Variants of a minibinder against a DUF2528 family protein

The target is a DUF2528 family protein.

Target sequence: MKLFHTSPNKIEKVSKFGNFDDCLFFSTNVYEMSACETITYSIDAEEMRFIEACDLHDDQVISEIAERFGIDLDDAESLLDGSDSVWNHDFGDADADWFIQARRGECAKKMGFDGCEDHDEQGAVFIIHMFGRESILVKE

Starting binder sequence: GYIDVEVEIEMEIPDLKEVVKKIQEKAEEAAKEFGLTKETKENLIKTLLRVADQFFRGGEPFSFLLKYPVPNLN

Structure prediction before any mutation:
């Protein structure tokens, strides 16, 4: 299975401090956008193990979410696994949505997976731990 | 149909919180202009965050125009 990631810059090392920590997003479809020069990368995900967001569970990640939003553990788990949305809460904004997406990547890694599979209106997307394995990126 | 959403960060050294704030602002503007549902606006924000992360990692000012599909847009 071939997945795609588009970047305005050559990727040599993935920082631990991006929006989504040490993960990159990949998709089955390349997003339609215009910018200055971009580089499209692909990876062969055939041997990777993904977990769907609905199956995510990790006590430490759930606690982080509960602490961040001041909510109980059951509500935090529901935000993590996607049975609830940050947008149903008073704290719902882009910042909150970013935080949950990053926590899904962290959770998948803690559970021993290469990444988390999710979906949006354009298809399947994958949050994949990339720090230290940038060499698998193939410039298209 | 499609909408065009432009994100432009002109700070010489972009700050993550500023990027996220700009994304929120552009999504709210688009939602108002095109009458997007709450759900469509939320999904647009999610997609913009994913795209902007790629540009932010470059550590330079950036801009992009995302062509975003909207169901039932006339």
């Amino acid at each position: 299975m071939k997945l795609f990631h588009t970047s305005p810059n050559k990727i040599e090392k993935v920082s631990k401090f991006g929006n989504f920590d040490d993960c990159l997003f990949f998709s089955t479809n390349v997003y339609e956008m215009s910018a200055c020069e971009t580089i499209t990368y692909s990876i062969d995900a055939e041997e990777m193990r993904f977990i769907e967001a609905c199956d995510l569970h990790d006590d430490q990640v759930i606690s982080e979410i509960a602490e961040r939003f001041g909510i109980d553990l059951d509500d935090a788990e529901s935000l993590l696994d996607g049975s609830d949305s940050v947008w149903n809460h008073d704290f719902g904004d882009a910042d909150a949505d970013w935080f949950i997406q990053a926590r899904r990547g962290e959770c998948a890694k803690k559970m021993g997976f290469d990444g988390c599979e999710d979906h949006d209106e354009q298809g399947a997307v994958f949050i994949i731990h990339m720090f230290g394995r940038e060499s698998i990126l193939v410039k298209e | 149909g499609y909408i065009d959403v432009e994100v432009e960060i002109e700070m010489e050294i972009p700050d993550l919180k500023e990027v996220v704030k700009k994304i929120q602002e552009k999504a709210e503007e688009a939602a108002k202009e095109f009458g997007l549902t709450k759900e469509t606006k939320e999904n647009l924000i999610k997609t913009l965050l994913r795209v902007a992360d790629q540009f932010f990692r470059g550590g330079e000012p950036f801009s992009f125009l995302l062509k975003y599909p909207v169901p039932n847009l006339n």

All structures and binding effects described here are predicted by computation, and none has been measured.

1. The first design makes the swap F55L in the binder's second helix, where Phe55 rests against target Pro8, Met33 and Ala35. The predicted binding verdict is neutral, so the starting sequence remains the parent, meaning the best design so far and the basis for the next. Leu55 keeps only the Pro8 contact, which suggests that the ring's wider reach is dispensable when a fairly large hydrophobic side chain remains.

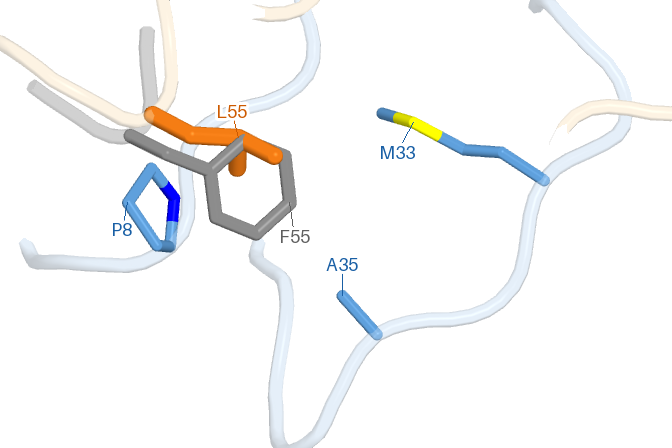
F55L beside target Pro8, Met33 and Ala35, with the old side chain in gray, the new one in orange and target residues in blue. Each close-up shows one of several predicted models, with close polar atoms joined by dashes; the discussion ignores those that don't recur across predictions.

2. K46E+L49M+Y68E alters the second helix and second strand. Binder Lys46 touches target Gln101 near the like-charged Arg104, Leu49 meets target Trp98, and Tyr68 hydrogen-bonds to target Glu121. Versus the parent, this design is predicted to bind far worse and is dropped. No reliable bound structure emerges. Repulsion between the new Glu68 and target Glu121 is plausible, but the swaps cannot be judged separately.

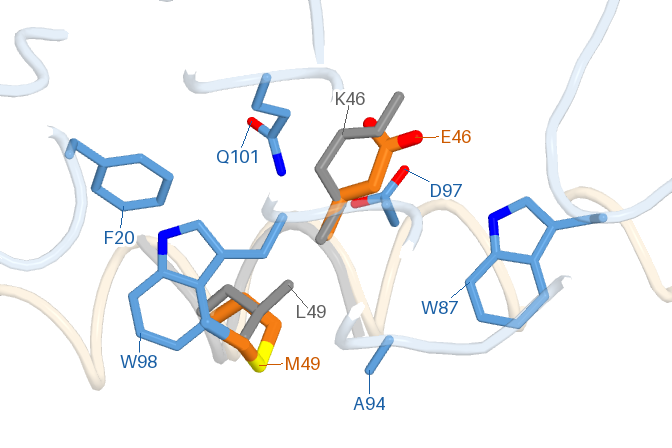
L49M and K46E, with target residues including Trp98 and Gln101.

3. L65S+Y68F changes the second strand, where Leu65 pairs backbone to backbone with target Ser34 and Tyr68 hydrogen-bonds to target Glu121. Relative to the parent, the pair seems to leave modelled complex formation unaffected and is not kept. Ser65 preserves the pairing, as expected for a main-chain bond. Phe68 lies against target Gln122, while binder Thr40 gains a hydrogen bond to Glu121 and binder Lys67 a salt bridge to target Glu32, perhaps offsetting the lost tyrosine bond.

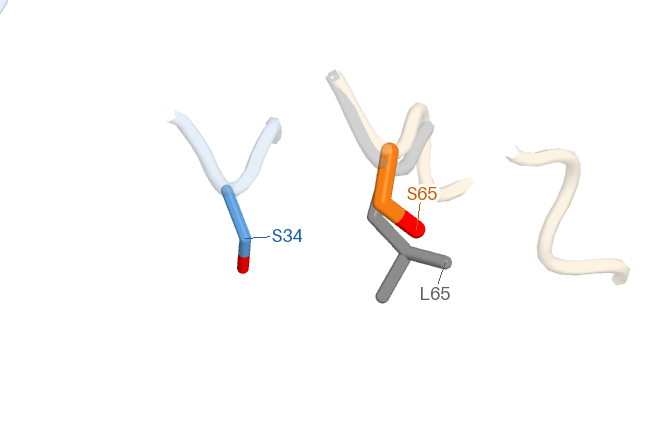
L65S next to target Ser34.

4. In L16A+L49V+L65T, the residues replaced are Leu16 of the first helix, which touches target Asn19 and Trp98, Leu49, also against Trp98, and Leu65, paired with target Ser34. The computed binding verdict is favorable, and this design becomes the parent. Ala16 only grazes the target, Val49 meets target Phe20 as well as Trp98, and Thr65 holds the pairing. Binder Val19 and Val20 now reach Trp98, although Lys38 loses its bond to the backbone of target Trp87. Smaller side chains may let both helices settle around Trp98, but no single swap can be credited.

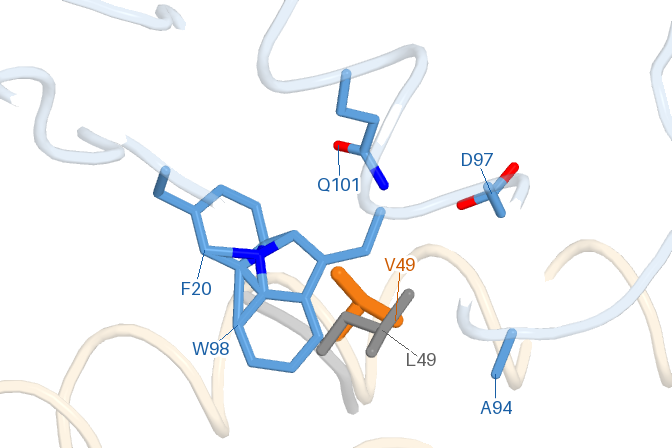
L49V among target Phe20, Ala94, Asp97, Trp98 and Gln101.

5. I23L+F55V replaces Ile23, a first-helix residue that brushes target Ala94, and Phe55, which here covers target Pro8, Met33, Ala35 and Thr38. The design is expected to bind worse than the parent and is set aside. Leu23 has no lasting contact, Val55 reaches only Pro8, and binder Val19 leaves target Trp98. Leucine at 55 is tolerated with the same reduced contact, so the cost may lie in valine's smaller size, its poorer fit to a helix, or the swap at 23.

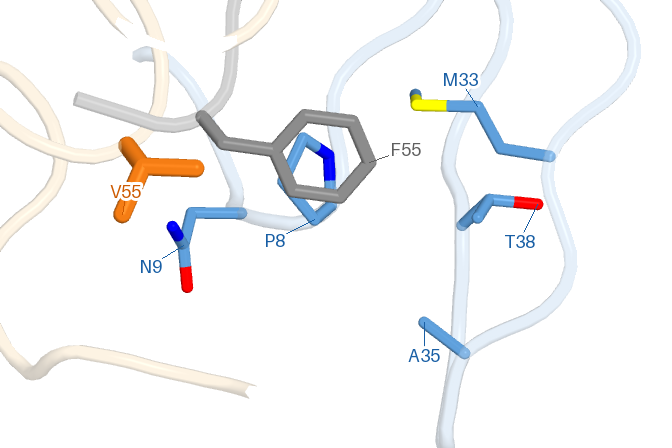
F55V with target Pro8, Asn9, Met33, Ala35 and Thr38.

6. T40S+R57G lies in the second helix. Thr40 has no persistent partner, whereas Arg57 hydrogen-bonds to the backbone of target Asp21 and Cys23 and leans on target Leu24. Relative to the parent, the swaps are predicted to disfavor complex formation, and neither is retained. Neither new residue holds a target contact. Gly57 is the likelier cause, since it removes an interacting side chain and tends to loosen a helix.

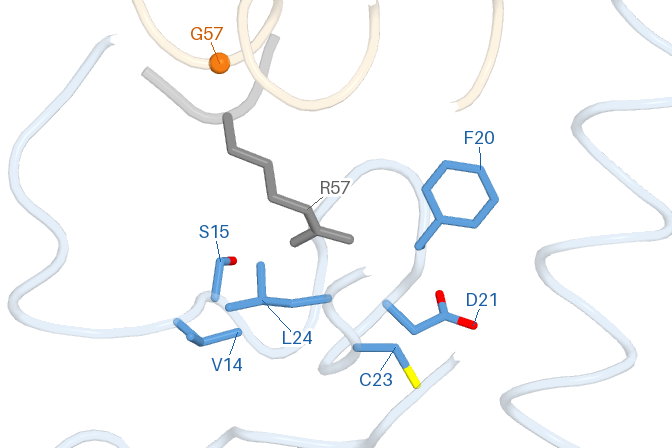
R57G with target residues including Asp21, Cys23 and Leu24.

7. Q54P acts late in the second helix, where Gln54 sits against target His5 and Thr6. For this swap the predicted verdict on binding is favorable, and it is carried forward. Pro54 contacts target His5 and Ser7, binder Arg57 gains target Gly18, and binder Lys46 is no longer close to target Arg104. Proline usually disrupts helices, but here its compact, rigid ring may suit the local backbone and the facing target strand.

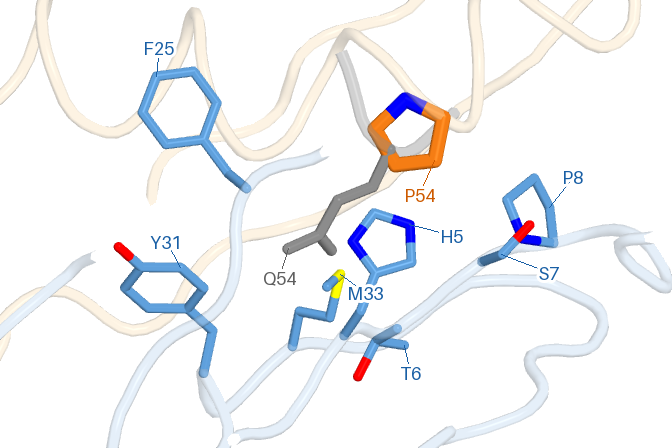
Q54P with target residues including His5, Thr6 and Ser7.

8. V49R+R57M+F64N replaces Val49, which contacts target Phe20 and Trp98, Arg57, which bonds to the target backbone at Ser15, Asp21 and Cys23, and the strand residue Phe64, which skims target Ser34 and Ala35. Versus the parent, computed binding is much worse, and the design is discarded. Its placement on the target is too uncertain to assign contacts. Forcing a long, charged arginine into the aromatic site at 49 is a plausible cause, though not an isolated one.

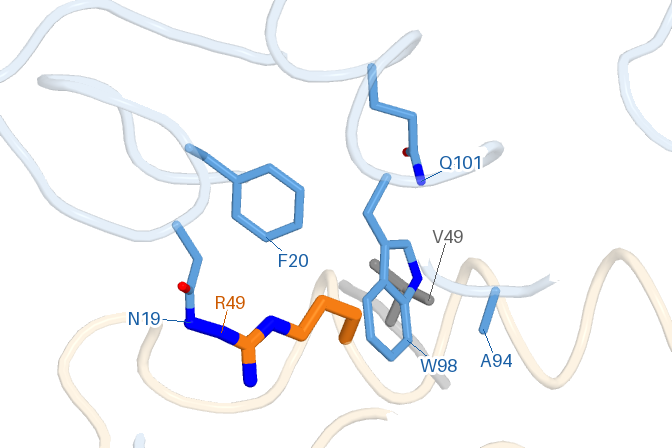
V49R with target residues including Phe20 and Trp98.

9. P54Q+R57G removes the proline lying against target His5 and Ser7 together with the arginine bonded to the target backbone. Relative to the parent, the pair seems to strongly disfavor modelled complex formation, so the parent stands. Gln54 hydrogen-bonds to the backbone of target Thr6, but Gly57 makes no stable contact. Binder Asp53 loses its bond to target Asn19, and Lys46 again approaches target Arg104. The result is consistent with giving up the gain of design 7 while paying the cost seen in design 6.

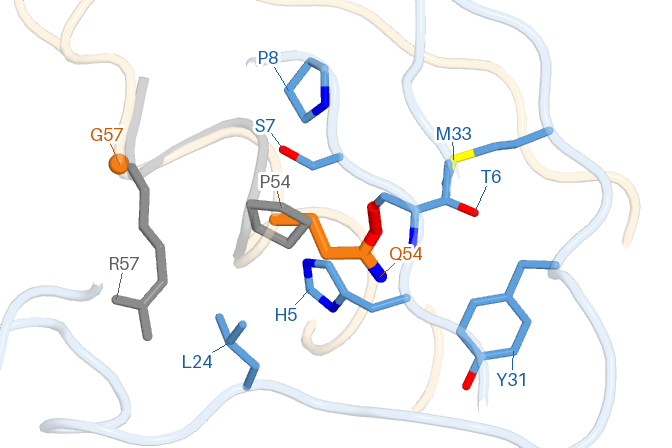
P54Q+R57G with target residues including His5, Thr6, Ser7 and Leu24.

10. V20R+I45Y involves both helices: Val20 touches target Ala94, Asp95 and Trp98, and Ile45 touches target Trp87 and Ala94. The predicted binding verdict is unfavorable, and the parent is unchanged. Arg20 forms a salt bridge with Asp95 and a hydrogen bond to target Asn19, while Tyr45 bonds to the Ala94 backbone but leaves Trp87. The added polar bonds may not repay the cost of fitting bulkier groups into a closely packed patch.

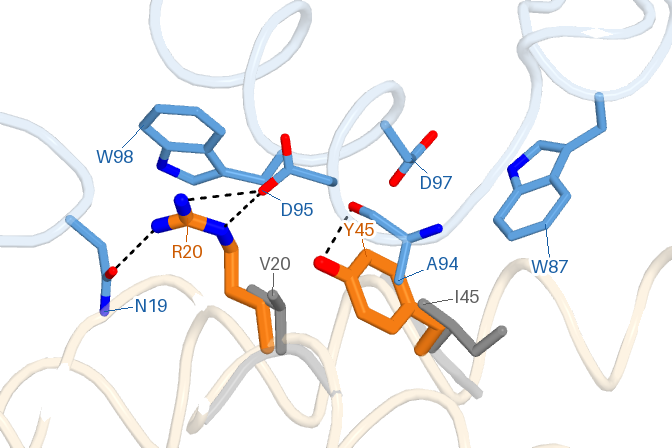
V20R+I45Y with target Asn19, Trp87, Ala94, Asp95, Asp97 and Trp98.

11. V20A+F56L changes the same Val20 along with Phe56, a second-helix residue in marginal contact with target Phe17 and Asn19. Versus the parent, this design is predicted to bind better, and it becomes the new parent. Ala20 still meets target Ala94, Asp95 and Trp98, and Leu56 now reaches Trp98. Binder Lys17 gains a salt bridge to Asp95, though it also nears the like-charged target Arg68, and binder Ile23 settles on Ala94. A closer fit around Trp98 probably helps, but each swap's share is unknown.

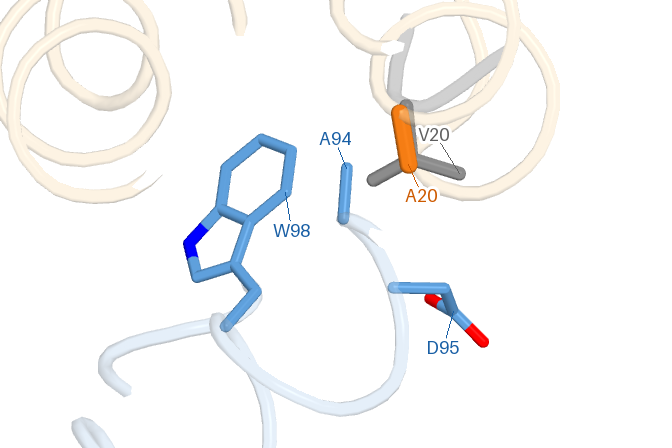
V20A facing target Ala94, Asp95 and Trp98.

12. V51I+R57K exchanges Val51, which lies on target Tyr31 and Met33, and Arg57, with its bonds to the backbone of target Ser15, Asp21 and Cys23. Computed complex formation appears about the same as for the parent, which stays in place. Ile51 keeps the same partners. Lys57 retains the Ser15 and Asp21 bonds and touches target Phe17, so similar chemistry seems sufficient at both positions.

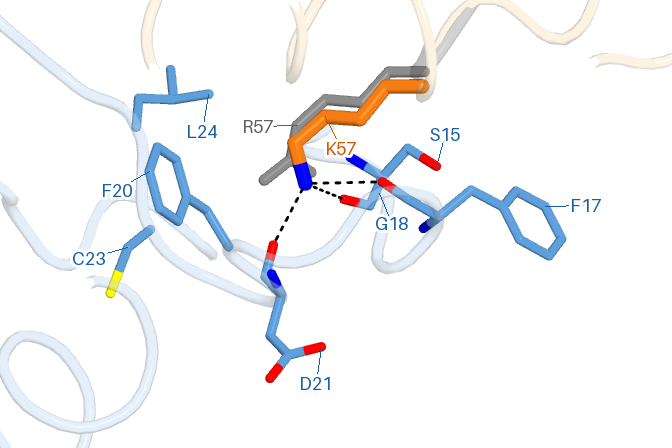
R57K with target residues including Ser15, Phe17, Asp21 and Cys23.

13. R57M alone replaces that backbone-bonded arginine, which also rests on target Leu24. The modelled binding verdict is neutral, and the swap is not adopted. Met57 gives up the hydrogen bonds and lies against target Gly18, while binder Val49 and Pro54 pick up target Phe20 and Pro8, respectively. A long side chain apparently serves here without a charge, which points to the other swaps as the likelier trouble in design 8.

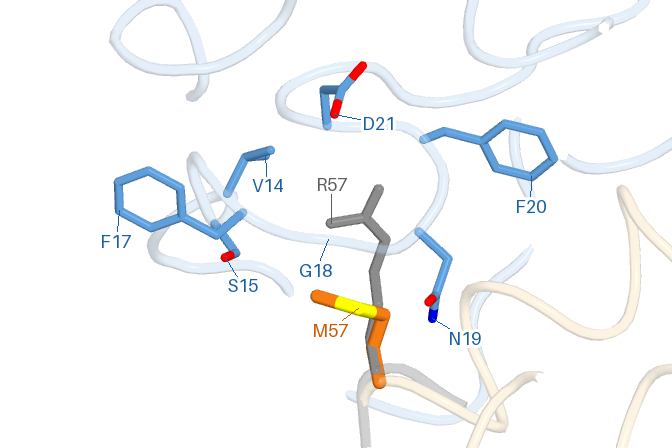
R57M with target residues including Ser15, Gly18 and Asp21.

14. A16L+N43K alters Ala16, which scarcely reaches target Asn19 and Trp98, and Asn43 of the second helix, which hydrogen-bonds to target Glu121. Versus the parent, expected binding is worse, and the pair is dropped. Leu16 contacts Asn19 and Lys43 forms a salt bridge with Glu121, but binder Tyr68 loses its bond to that glutamate. Binder Lys46 pairs with target Asp97 while nearing target Arg104. Renewed bulk at 16 may be responsible, in line with design 4, although the contacts do not settle it.

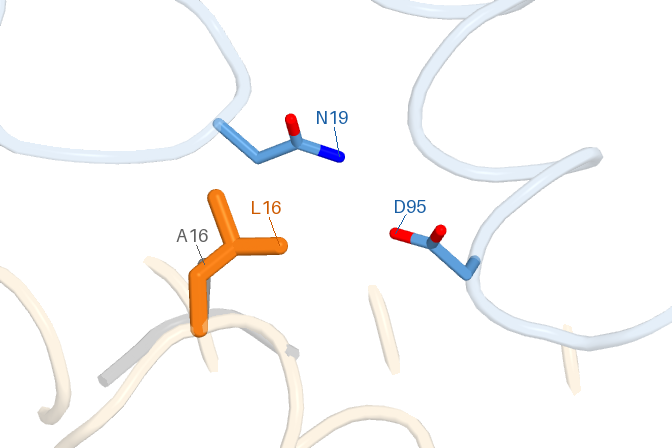
A16L near target Asn19 and Asp95.

15. I23W+F55N replaces Ile23, against target Ala94, and Phe55, against target Pro8, Met33 and Ala35. Relative to the parent, the design is predicted to disfavor complex formation heavily and is rejected. The binder shifts, bringing Trp23 to target Trp98 and Asn55 to target Gly18. Binder Arg50 loses its salt bridge to target Asp118, and Pro54 leaves target His5. Either bulk at 23 or a polar group at the hydrophobic site of 55 could drive the displacement.

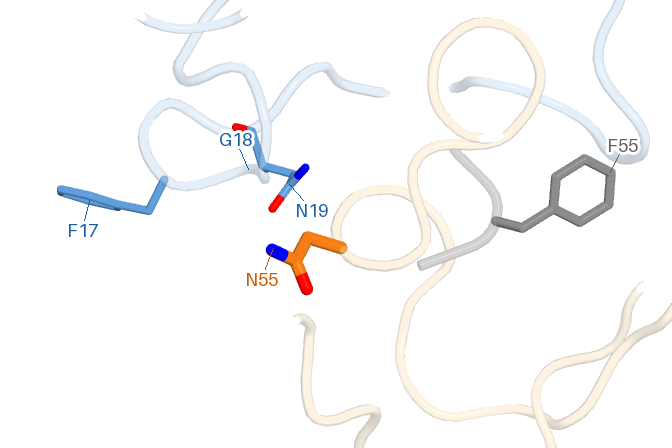
F55N with target Phe17, Gly18 and Asn19, the old binder superimposed on the new pose.

16. Y68R replaces the strand tyrosine that hydrogen-bonds to target Glu121. The predicted binding verdict is neutral, and the parent is kept. Arg68 forms salt bridges with target Asp120 and Glu121 and a hydrogen bond to target Gln122, while binder Asn43 loses its bond to Glu121. That loss and the cost of stripping water from charged groups may cancel the gain.

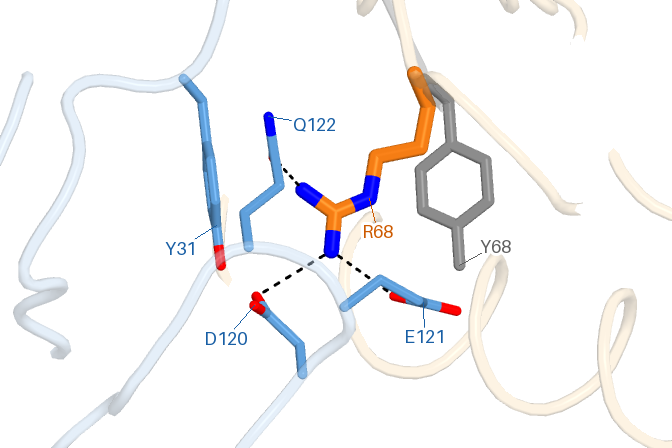
Y68R with target Tyr31, Asp120, Glu121 and Gln122.

The best design overall is design 11, which carries L16A+V20A+L49V+Q54P+F56L+L65T. It is predicted to bind far better than the starting binder, with a confidently modelled interface.

Final sequence: GYIDVEVEIEMEIPDAKEVAKKIQEKAEEAAKEFGLTKETKENLIKTLVRVADPFLRGGEPFSFTLKYPVPNLN

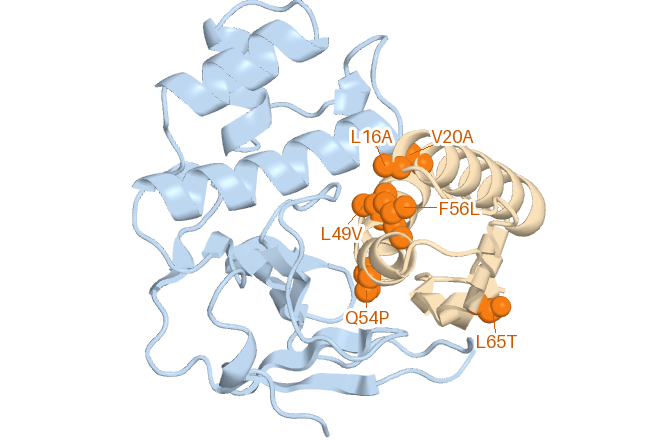
The final complex, with the target in pale blue, the binder in pale orange and side chains that differ from the start as orange spheres.

The predictions favor a binder that surrounds target Ala94 and Trp98 with small or medium nonpolar side chains: Val19, Ala20, Ile23, Ile45, Val49 and Leu56, with alanine nearby at 16. Along the second helix they favor proline at 54 against target His5 and Ser7, valine or isoleucine at 51 against target Tyr31 and Met33, and phenylalanine or leucine at 55 against target Pro8. Position 57 accepts the long side chains of arginine, lysine or methionine. Binder Arg50 engages target Phe25, Gln101 and Asp118 and looks central, although it is never varied.

On the strand, binder positions 65 and 67 pair with target Ser34 and Glu32 through the backbone, and 65 tolerates several side chains. Position 68 accepts tyrosine, phenylalanine or arginine. The predictions argue against glycine at 57 and, less certainly because other swaps also alter the interface, against added bulk at 16, 20, 23 or 45, arginine at 49, valine or asparagine at 55, and glutamate at 46 or 68. Extra salt bridges do not by themselves improve predicted binding, which appears to depend more on a close nonpolar fit.